# Side-chain swaps in a minibinder against a SpoVT-AbrB domain-containing protein

The site on this SpoVT-AbrB domain-containing protein from Bacillota posed a mixed chemical problem: a binder had to cover hydrophobic side chains while accommodating exposed loop backbone, a lysine and a cluster of carboxylates. All structures and binding effects described here were computed, and none was measured.

Target sequence: MEKRIAKIIVGAAGGTAGNGSKTYKISIPSAWIKEIGIDEKQREVELTFDGENIILSRLTTMTEFAEQKLALGHDVRAIRYYDEQKLCTLINVDFTDKTLKAENYTDHLIKTAFGKNALPTWSDLEAFLEERCIPRSRAGLREYLEAIGVEEYDPVEIIKKTQGRMAEDQQWLEMEVLG

Starting minibinder, 71 residues: MLTIKEKKEKIRNAGEDRKSILEVAEIILETDSPELRDALEDIIERVKKRPELTMGEKKFMRIAKSEAKEL

Predicted complex (target, then binder):
């Protein structure tokens, strides 16, 4: 682990915007940038804010995300969202640290899990999975859960039994434990 | 493939029933055009006011949030 004290460079936001708007910049050691694999041709990075820390990371592919999390010994799964036999969204999920990465395979946004949301959160995933399940408020829910062999309302466990199939469309989910 | 003019005509002629609203919503989302932004906002407000959303309406609202962030 390497440490450095650095200074935030504070500037005014836009020449016409004026008072009250500020920009914040920081110089990152070039050796660190080189080590994590960021270069001048692919300068986009992911910034993650957890309420206390800002983490800068190289953008990873779907495969790299899954491989890195599996190397940590995490519970990593792939969720595939289909319309009939056509894959619409692939979601690689780390259930240990509640992170995910998704990629769409269709331009029909209404058929995708997250639309144009390129950085879906765990909360986005939870909402999506619950929409593919029997509503929590449904009369006879306990009997339904007993009939499919699920002890409590848990969208992941329900989807393992139902594949998230609903009468309203031809969409469904496949879940695979990776590793 | 429908032109923007044809899409606007479909949106204008759509009925008020839930199925017609969702068809219009899909057209707006797939087109991803600034010319349909007012229509997107109108549909969002009409669906948002419903007391109990169907699965299709919940799906629309979730996807529409991703469009609003881009716009």
């Amino acid at each position: 682990m390497e440490k450095r004290i650095a200074k935030i460079i504070v500037g005014a936001a836009g020449g016409t915007a004026g008072n009250g708007s500020k920009t914040y910049k920081i110089s990152i050691p070039s050796a660190w940038i080189k080590e994590i694999g960021i270069d001048e041709k692919q300068r986009e990075v992911e910034l993650t804010f957890d309420g206390e820390n800002i983490i800068l990371s190289r953008l990873t592919t779907m495969t790299e995300f899954a491989e890195q999390k599996l190397a940590l010994g995490h519970d990593v799964r792939a969720i595939r969202y289909y319309d009939e036999q056509k894959l619409c969204t692939l979601i690689n999920v780390d259930f240990t640290d509640k992170t995910l990465k998704a990629e769409n395979y269709t331009d029909h946004l209404i058929k995708t899990a997250f639309g144009k949301n390129a950085l879906p959160t765990w909360s986005d995933l939870e909402a999506f999975l619950e929409e593919r399940c029997i509503p929590r408020s449904r009369a006879g829910l306990r009997e339904y859960l007993e009939a499919i062999g699920v002890e409590e309302y848990d969208p992941v466990e329900i989807i393992k039994k139902t594949q998230g199939r609903m009468a309203e469309d031809q969409q469904w989910l496949e879940m695979e434990v990776l590793g | 493939m429908l032109t923007i003019k044809e899409k606007k005509e479909k949106i204008r002629n759509a009925g008020e029933d839930r199925k017609s609203i969702l068809e219009v919503a899909e057209i707006i989302l797939e087109t991803d055009s600034p010319e349909l932004r007012d229509a997107l906002e109108d549909i969002i407000e009409r669906v948002k006011k419903r007391p109990e959303l169907t699965m299709g309406e919940k799906k629309f609202m979730r996807i529409a949030k991703s469009e609003a962030k881009e716009l």

The binder engaged mainly through helices 2 and 4. Its Leu29 and Ile63 lay against target Ile110, while its Lys59 and Arg62 paired with target Asp169 and Glu131, respectively. Each mutant was compared with the parent sequence, meaning the best design at that point. Below, target residues are labelled as such, and all others belong to the binder.

## p.Glu70Gln

Adding p.Glu70Gln to the binder was predicted to make binding no different, and the swap was not kept. Glu70, on helix 4, had rested against target Lys116. The mutant could not be placed reliably, but the outcome suggested that this charge mattered little.

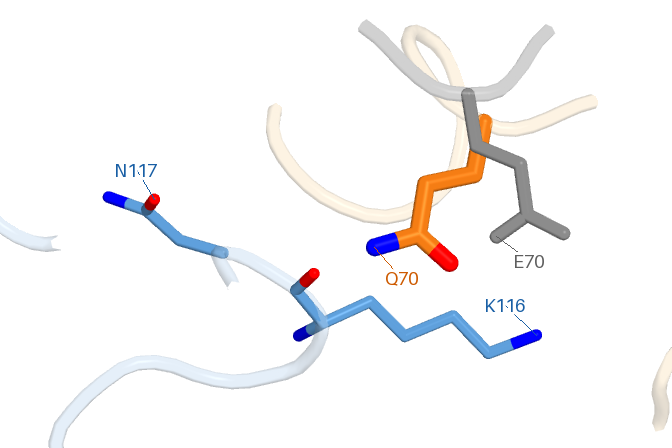
The p.Glu70Gln mutant is overlaid on the parent's pose near target Lys116 and Asn117, with the old side chain gray, the new one orange and target residues blue. Here and below, any dashes link polar atoms that lie close in one sampled model; the text follows the consensus of the predictions, so the two can differ.

## p.Ile63Asn

Binding-wise, the p.Ile63Asn mutant was predicted to be impaired. Ile63, on helix 4, had touched target Leu109, Ile110, Phe114 and Gly115. The asparagine's placement was uncertain, although a polar amide probably suited this largely nonpolar patch poorly.

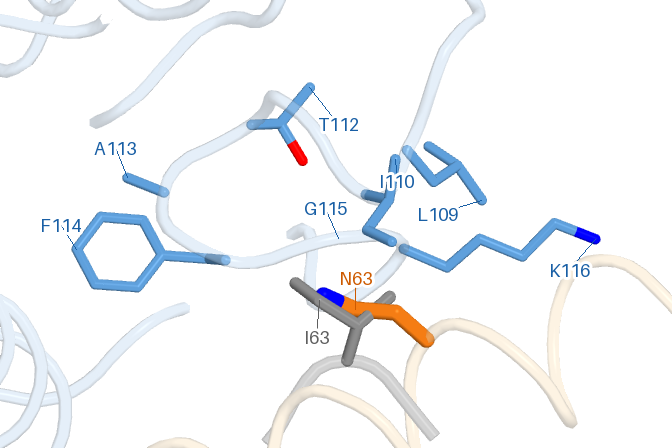
The p.Ile63Asn swap is shown with target Leu109, Ile110, Phe114 and Gly115.

## p.Ile63Phe

In the modelled complex, p.Ile63Phe was a strongly affinity-enhancing change, and this mutant became the parent sequence. The ring kept the contacts with target Ile110, Phe114 and Gly115, while Leu29 took over target Leu109. The backbones of Ile28 and Thr31 gained hydrogen bonds to target Lys116, although Glu30 lost target His108 and Lys59 lost target Gln171. The broad aromatic side chain plausibly filled the patch better and reseated helix 2.

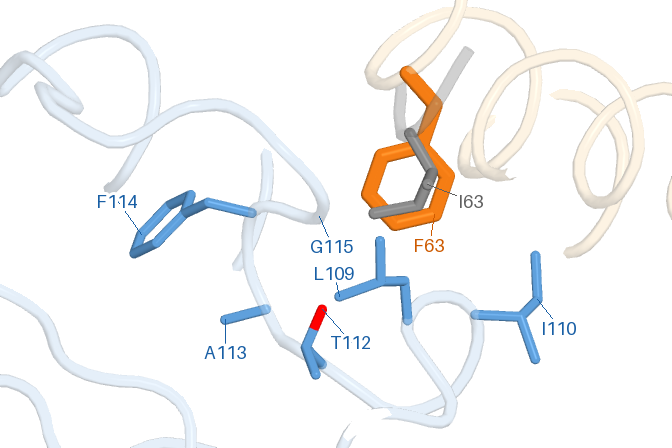
The p.Ile63Phe swap is shown with target Leu109, Ile110, Phe114 and Gly115.

## p.Leu29Phe

The computed effect of p.Leu29Phe on binding, judged against the parent sequence, was a reduction. Leu29, on helix 2, had covered target Leu109, Ile110 and Gly115, whereas phenylalanine met target Leu109 and Lys116. The backbone hydrogen bonds from Ile28 and Thr31 to that lysine disappeared, suggesting that the ring disturbed the fit at the helix end.

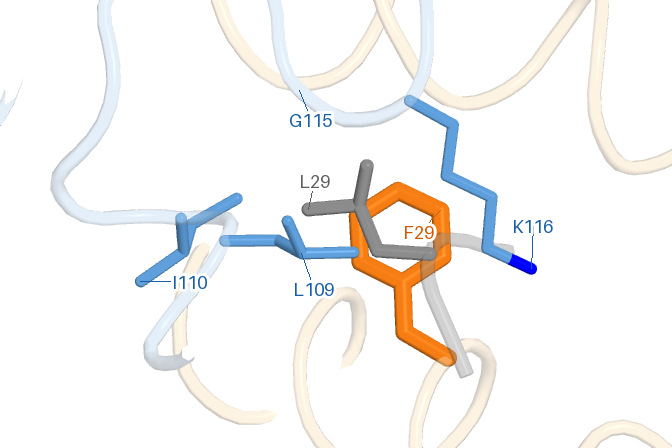
The p.Leu29Phe swap appears beside target Leu109, Ile110, Gly115 and Lys116.

## p.Met55Arg

With p.Met55Arg present, the binder's hold on the target was expected to loosen. Met55, on helix 4, had lain across target Glu131, Met166 and Glu168. Arginine still touched target Met166, formed a salt bridge with target Glu168 and hydrogen-bonded to the backbone of target Glu131. These polar gains may not have repaid the cost of stripping water from a charged group.

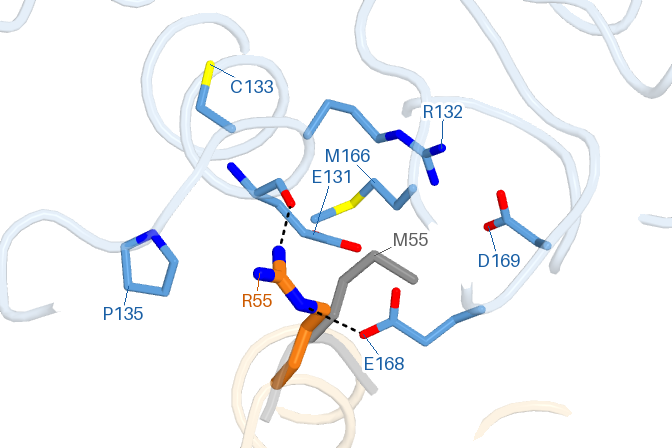
The p.Met55Arg swap is drawn with target Glu131, Met166 and Glu168.

## p.Leu29Tyr

The p.Leu29Tyr mutant showed poorer predicted binding. Tyrosine contacted target Leu109, Gly115 and Lys116, and its backbone bonded to that lysine. Like phenylalanine, however, it gave up target Ile110, and the Ile28 and Thr31 backbone bonds were lost. This position appeared to prefer a compact aliphatic side chain.

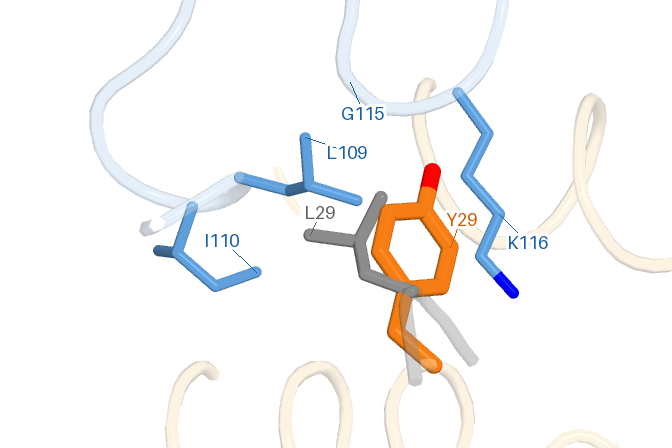
The p.Leu29Tyr swap appears beside target Leu109, Ile110, Gly115 and Lys116.

## p.Leu22Trp

Adding p.Leu22Trp was predicted to make binding much weaker. Leu22, on helix 2, had only grazed target Ile110, and tryptophan found no lasting partner, while Glu52 gained a hydrogen bond to target Ser137. These contacts did not explain so large a loss.

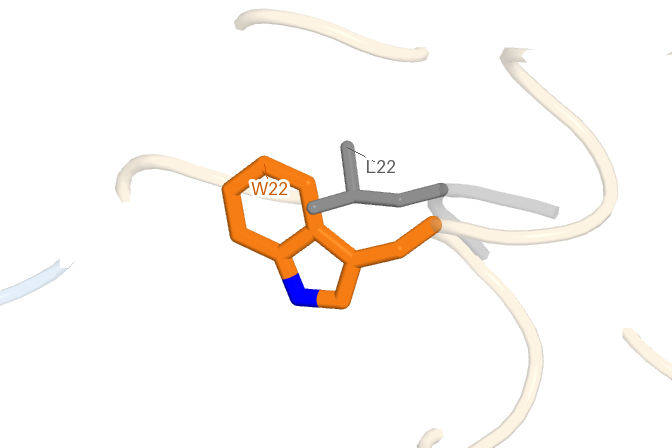
The p.Leu22Trp swap is shown with no target residue near enough to be drawn.

## p.Phe63Glu

In terms of computed binding, the p.Phe63Glu mutant was severely impaired. The swap removed the ring lying against target Ile110, Phe114 and Gly115, and no dependable arrangement emerged for glutamate. As with asparagine, polarity was the likely fault, here compounded by a charge that would be costly to bury.

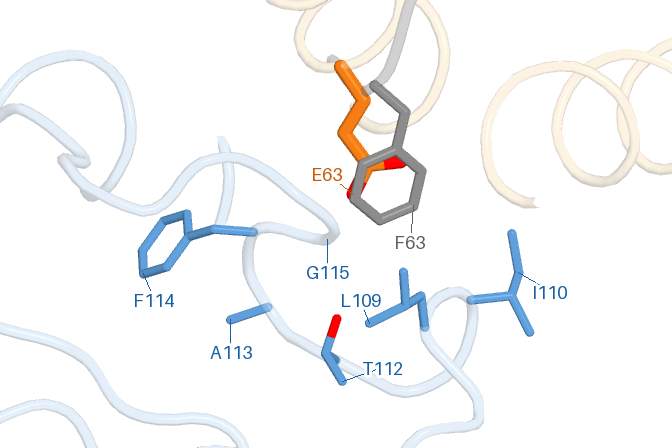
The p.Phe63Glu mutant is overlaid on the parent's pose near target Ile110, Phe114 and Gly115.

## p.Ser66His

For the modelled complex, p.Ser66His was an affinity-enhancing change, and it joined Phe63 in the parent sequence. Ser66, on helix 4, had scarcely reached target Asn117, whereas histidine settled against it. No other contact changed, so the longer reach of the imidazole probably accounted for the gain.

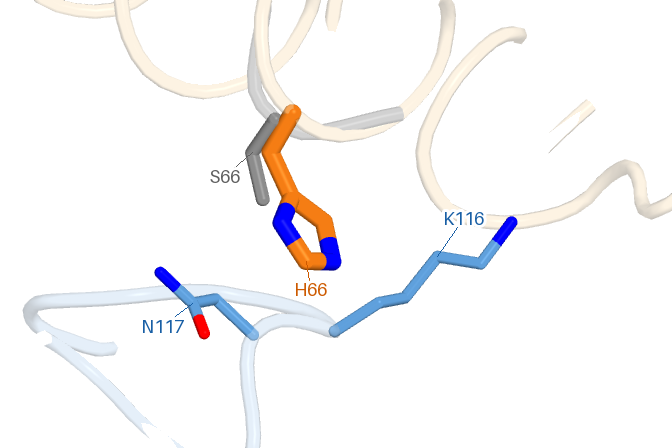
The p.Ser66His swap is drawn with target Lys116 and Asn117.

## p.Arg62Met

Relative to the parent sequence, the predicted effect of p.Arg62Met on binding was a large reduction. Arg62, on helix 4, had lain along target Ala127 and Phe128, hydrogen-bonded to the backbone of target Ala113 and formed a salt bridge with target Glu131. Methionine preserved the nonpolar contacts and added target Phe114, but made neither polar interaction. Lys59 also lost its bridge to target Glu131. Packing alone apparently could not replace the guanidinium group.

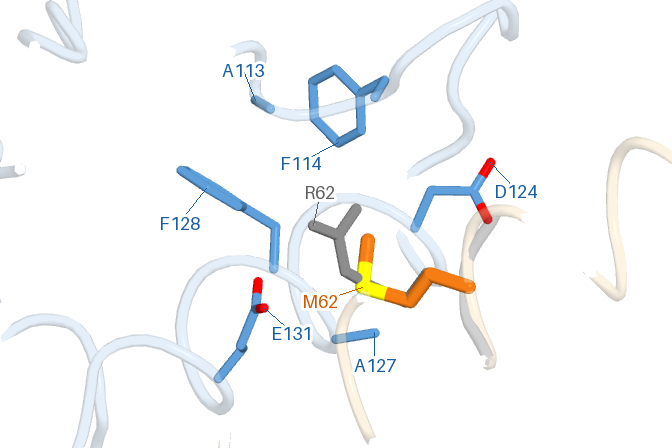
The p.Arg62Met swap is shown among target Ala113, Phe114, Ala127, Phe128 and Glu131.

## p.Glu26His

With p.Glu26His in place, the binder's grip was expected to loosen. Both side chains at this helix 2 position touched target Ile110. Elsewhere, Lys59 exchanged its salt bridge with target Glu131 for a hydrogen bond to the backbone of target Ile110. Removal of the carboxylate may have mattered, but the local contacts left the cause open.

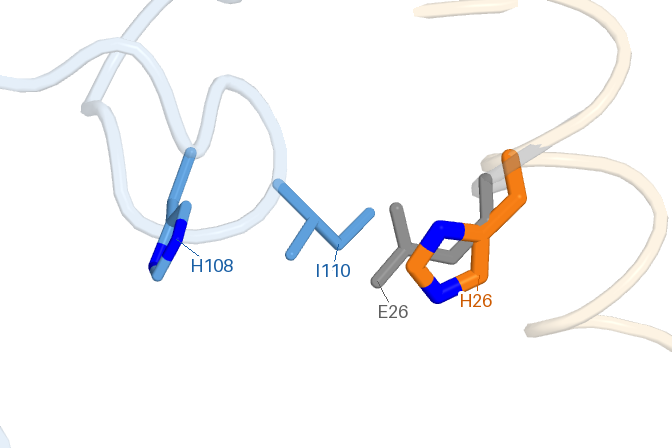
The p.Glu26His swap appears beside target His108 and Ile110.

## p.Met55Val

The p.Met55Val mutant showed essentially unchanged predicted binding, so methionine stayed. Valine maintained the contacts with target Glu131, Met166 and Glu168, suggesting that a smaller nonpolar group could serve where arginine had not. Lys59 lost its bridge to target Glu131 but moved away from the like-charged target Arg132 and bonded to target Gln171 and the target Ile110 backbone, changes that may have balanced out.

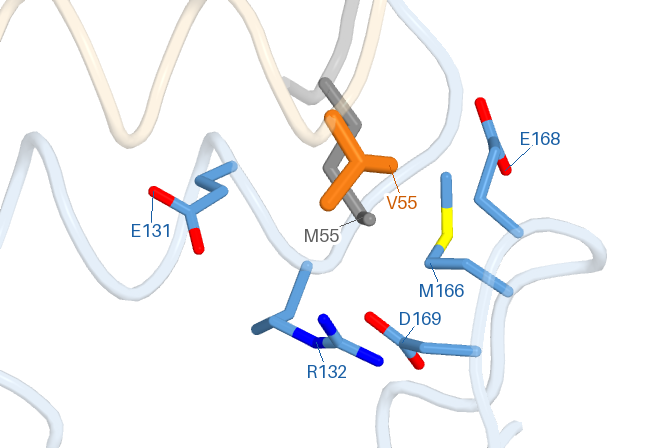
The p.Met55Val swap is drawn with target Glu131, Met166 and Glu168.

## p.Gly56Thr

Adding p.Gly56Thr was predicted to make binding tighter, and the swap was carried into the parent sequence. Gly56, on helix 4, had made no persistent contact, whereas threonine hydrogen-bonded to target Glu168 through both its hydroxyl and its backbone. Arg18 gained a salt bridge and a hydrogen bond with the same residue, and Met55 reached target Arg132. This network seemingly outweighed the loss of the bridge between Lys59 and target Glu131.

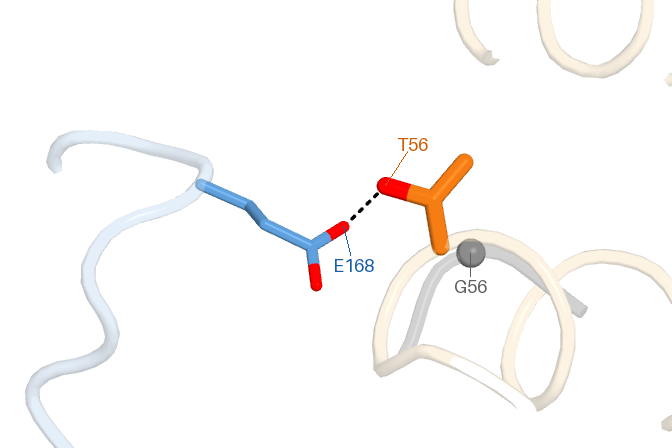
The p.Gly56Thr swap is shown next to target Glu168.

## p.Glu26Leu

Binding-wise, the p.Glu26Leu mutant was computed to be greatly impaired. In the current parent sequence, Glu26 hydrogen-bonded to target His108 as well as touching target Ile110, and leucine retained only the latter contact. Arg18 and the Thr56 backbone also lost their links to target Glu168, so both local and distant polar losses may have contributed.

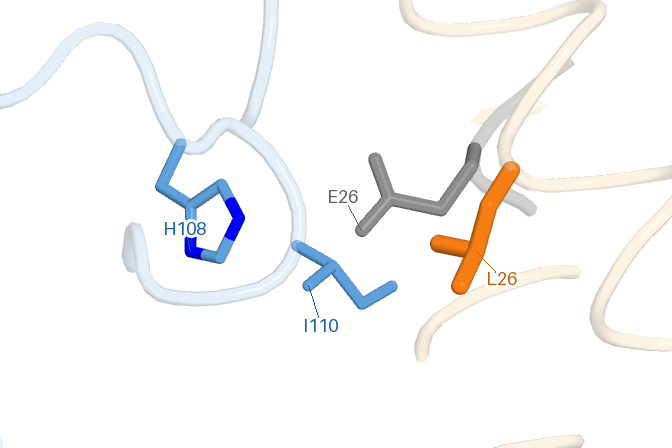
The p.Glu26Leu swap is drawn with target His108 and Ile110.

## p.Phe63Leu

Within the predicted complex, p.Phe63Leu was an affinity-reducing change. Phenylalanine had spanned target Ile110, Phe114 and Gly115, but leucine reached only target Phe114. Together with the earlier isoleucine, this implied that the patch rewarded the size and flat shape of the ring as well as its hydrophobicity.

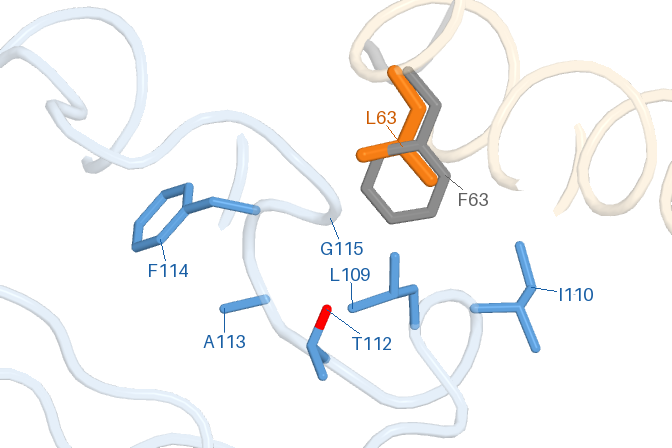
The p.Phe63Leu swap is shown with target Ile110, Phe114 and Gly115.

## p.Glu26Ser

The modelled effect of p.Glu26Ser on binding, compared with the parent sequence, was a large reduction. Serine kept neither the hydrogen bond to target His108 nor the contact with target Ile110, presumably because it was too short. Glutamate seemed to combine reach and hydrogen-bond acceptance in a way that histidine, leucine and serine did not.

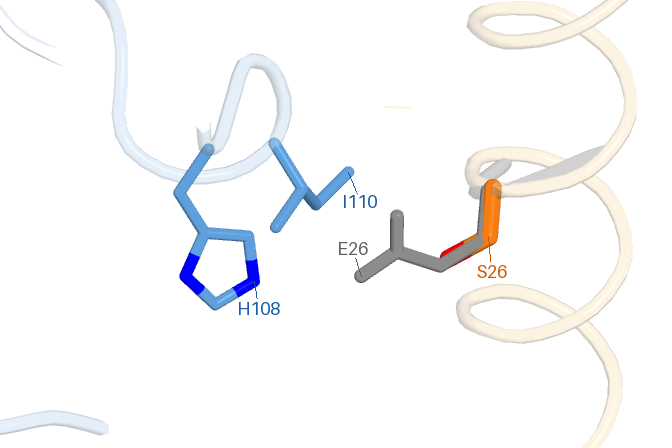
The p.Glu26Ser swap appears beside target His108 and Ile110.

## p.Gly56Thr + p.Ile63Phe + p.Ser66His

The best design overall carried p.Gly56Thr + p.Ile63Phe + p.Ser66His. It was predicted to bind far better than the starting minibinder, and its interface was modelled with confidence.

Final sequence: MLTIKEKKEKIRNAGEDRKSILEVAEIILETDSPELRDALEDIIERVKKRPELTMTEKKFMRFAKHEAKEL

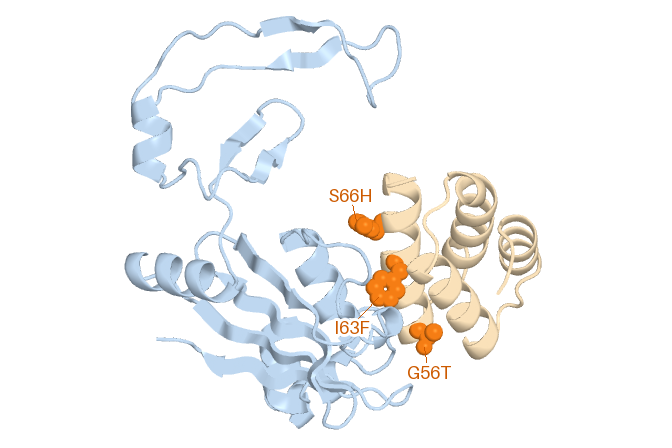
The whole final complex is shown with the target pale blue, the binder pale orange and the side chains of p.Gly56Thr + p.Ile63Phe + p.Ser66His as orange spheres.

## What the predictions favored

The predictions favored a hydrophobic center, with an aromatic ring at binder position 63 against target Ile110, Phe114 and Gly115, and leucine alongside at position 29. Around it, they favored specific polar partners: arginine at 62 for target Glu131 and the target Ala113 backbone, glutamate at 26 for target His108, and threonine at 56 for target Glu168. Histidine at 66 extended the contact with target Asn117. Position 55 accepted either methionine or valine, and position 70 tolerated the loss of its charge.

The predictions disfavored polar or smaller aliphatic residues at 63, aromatic rings at 29, tryptophan at 22, and every tested replacement of Glu26 or Arg62. They also disfavored arginine at 55, where a nonpolar side chain fared better despite the target's neighboring carboxylates.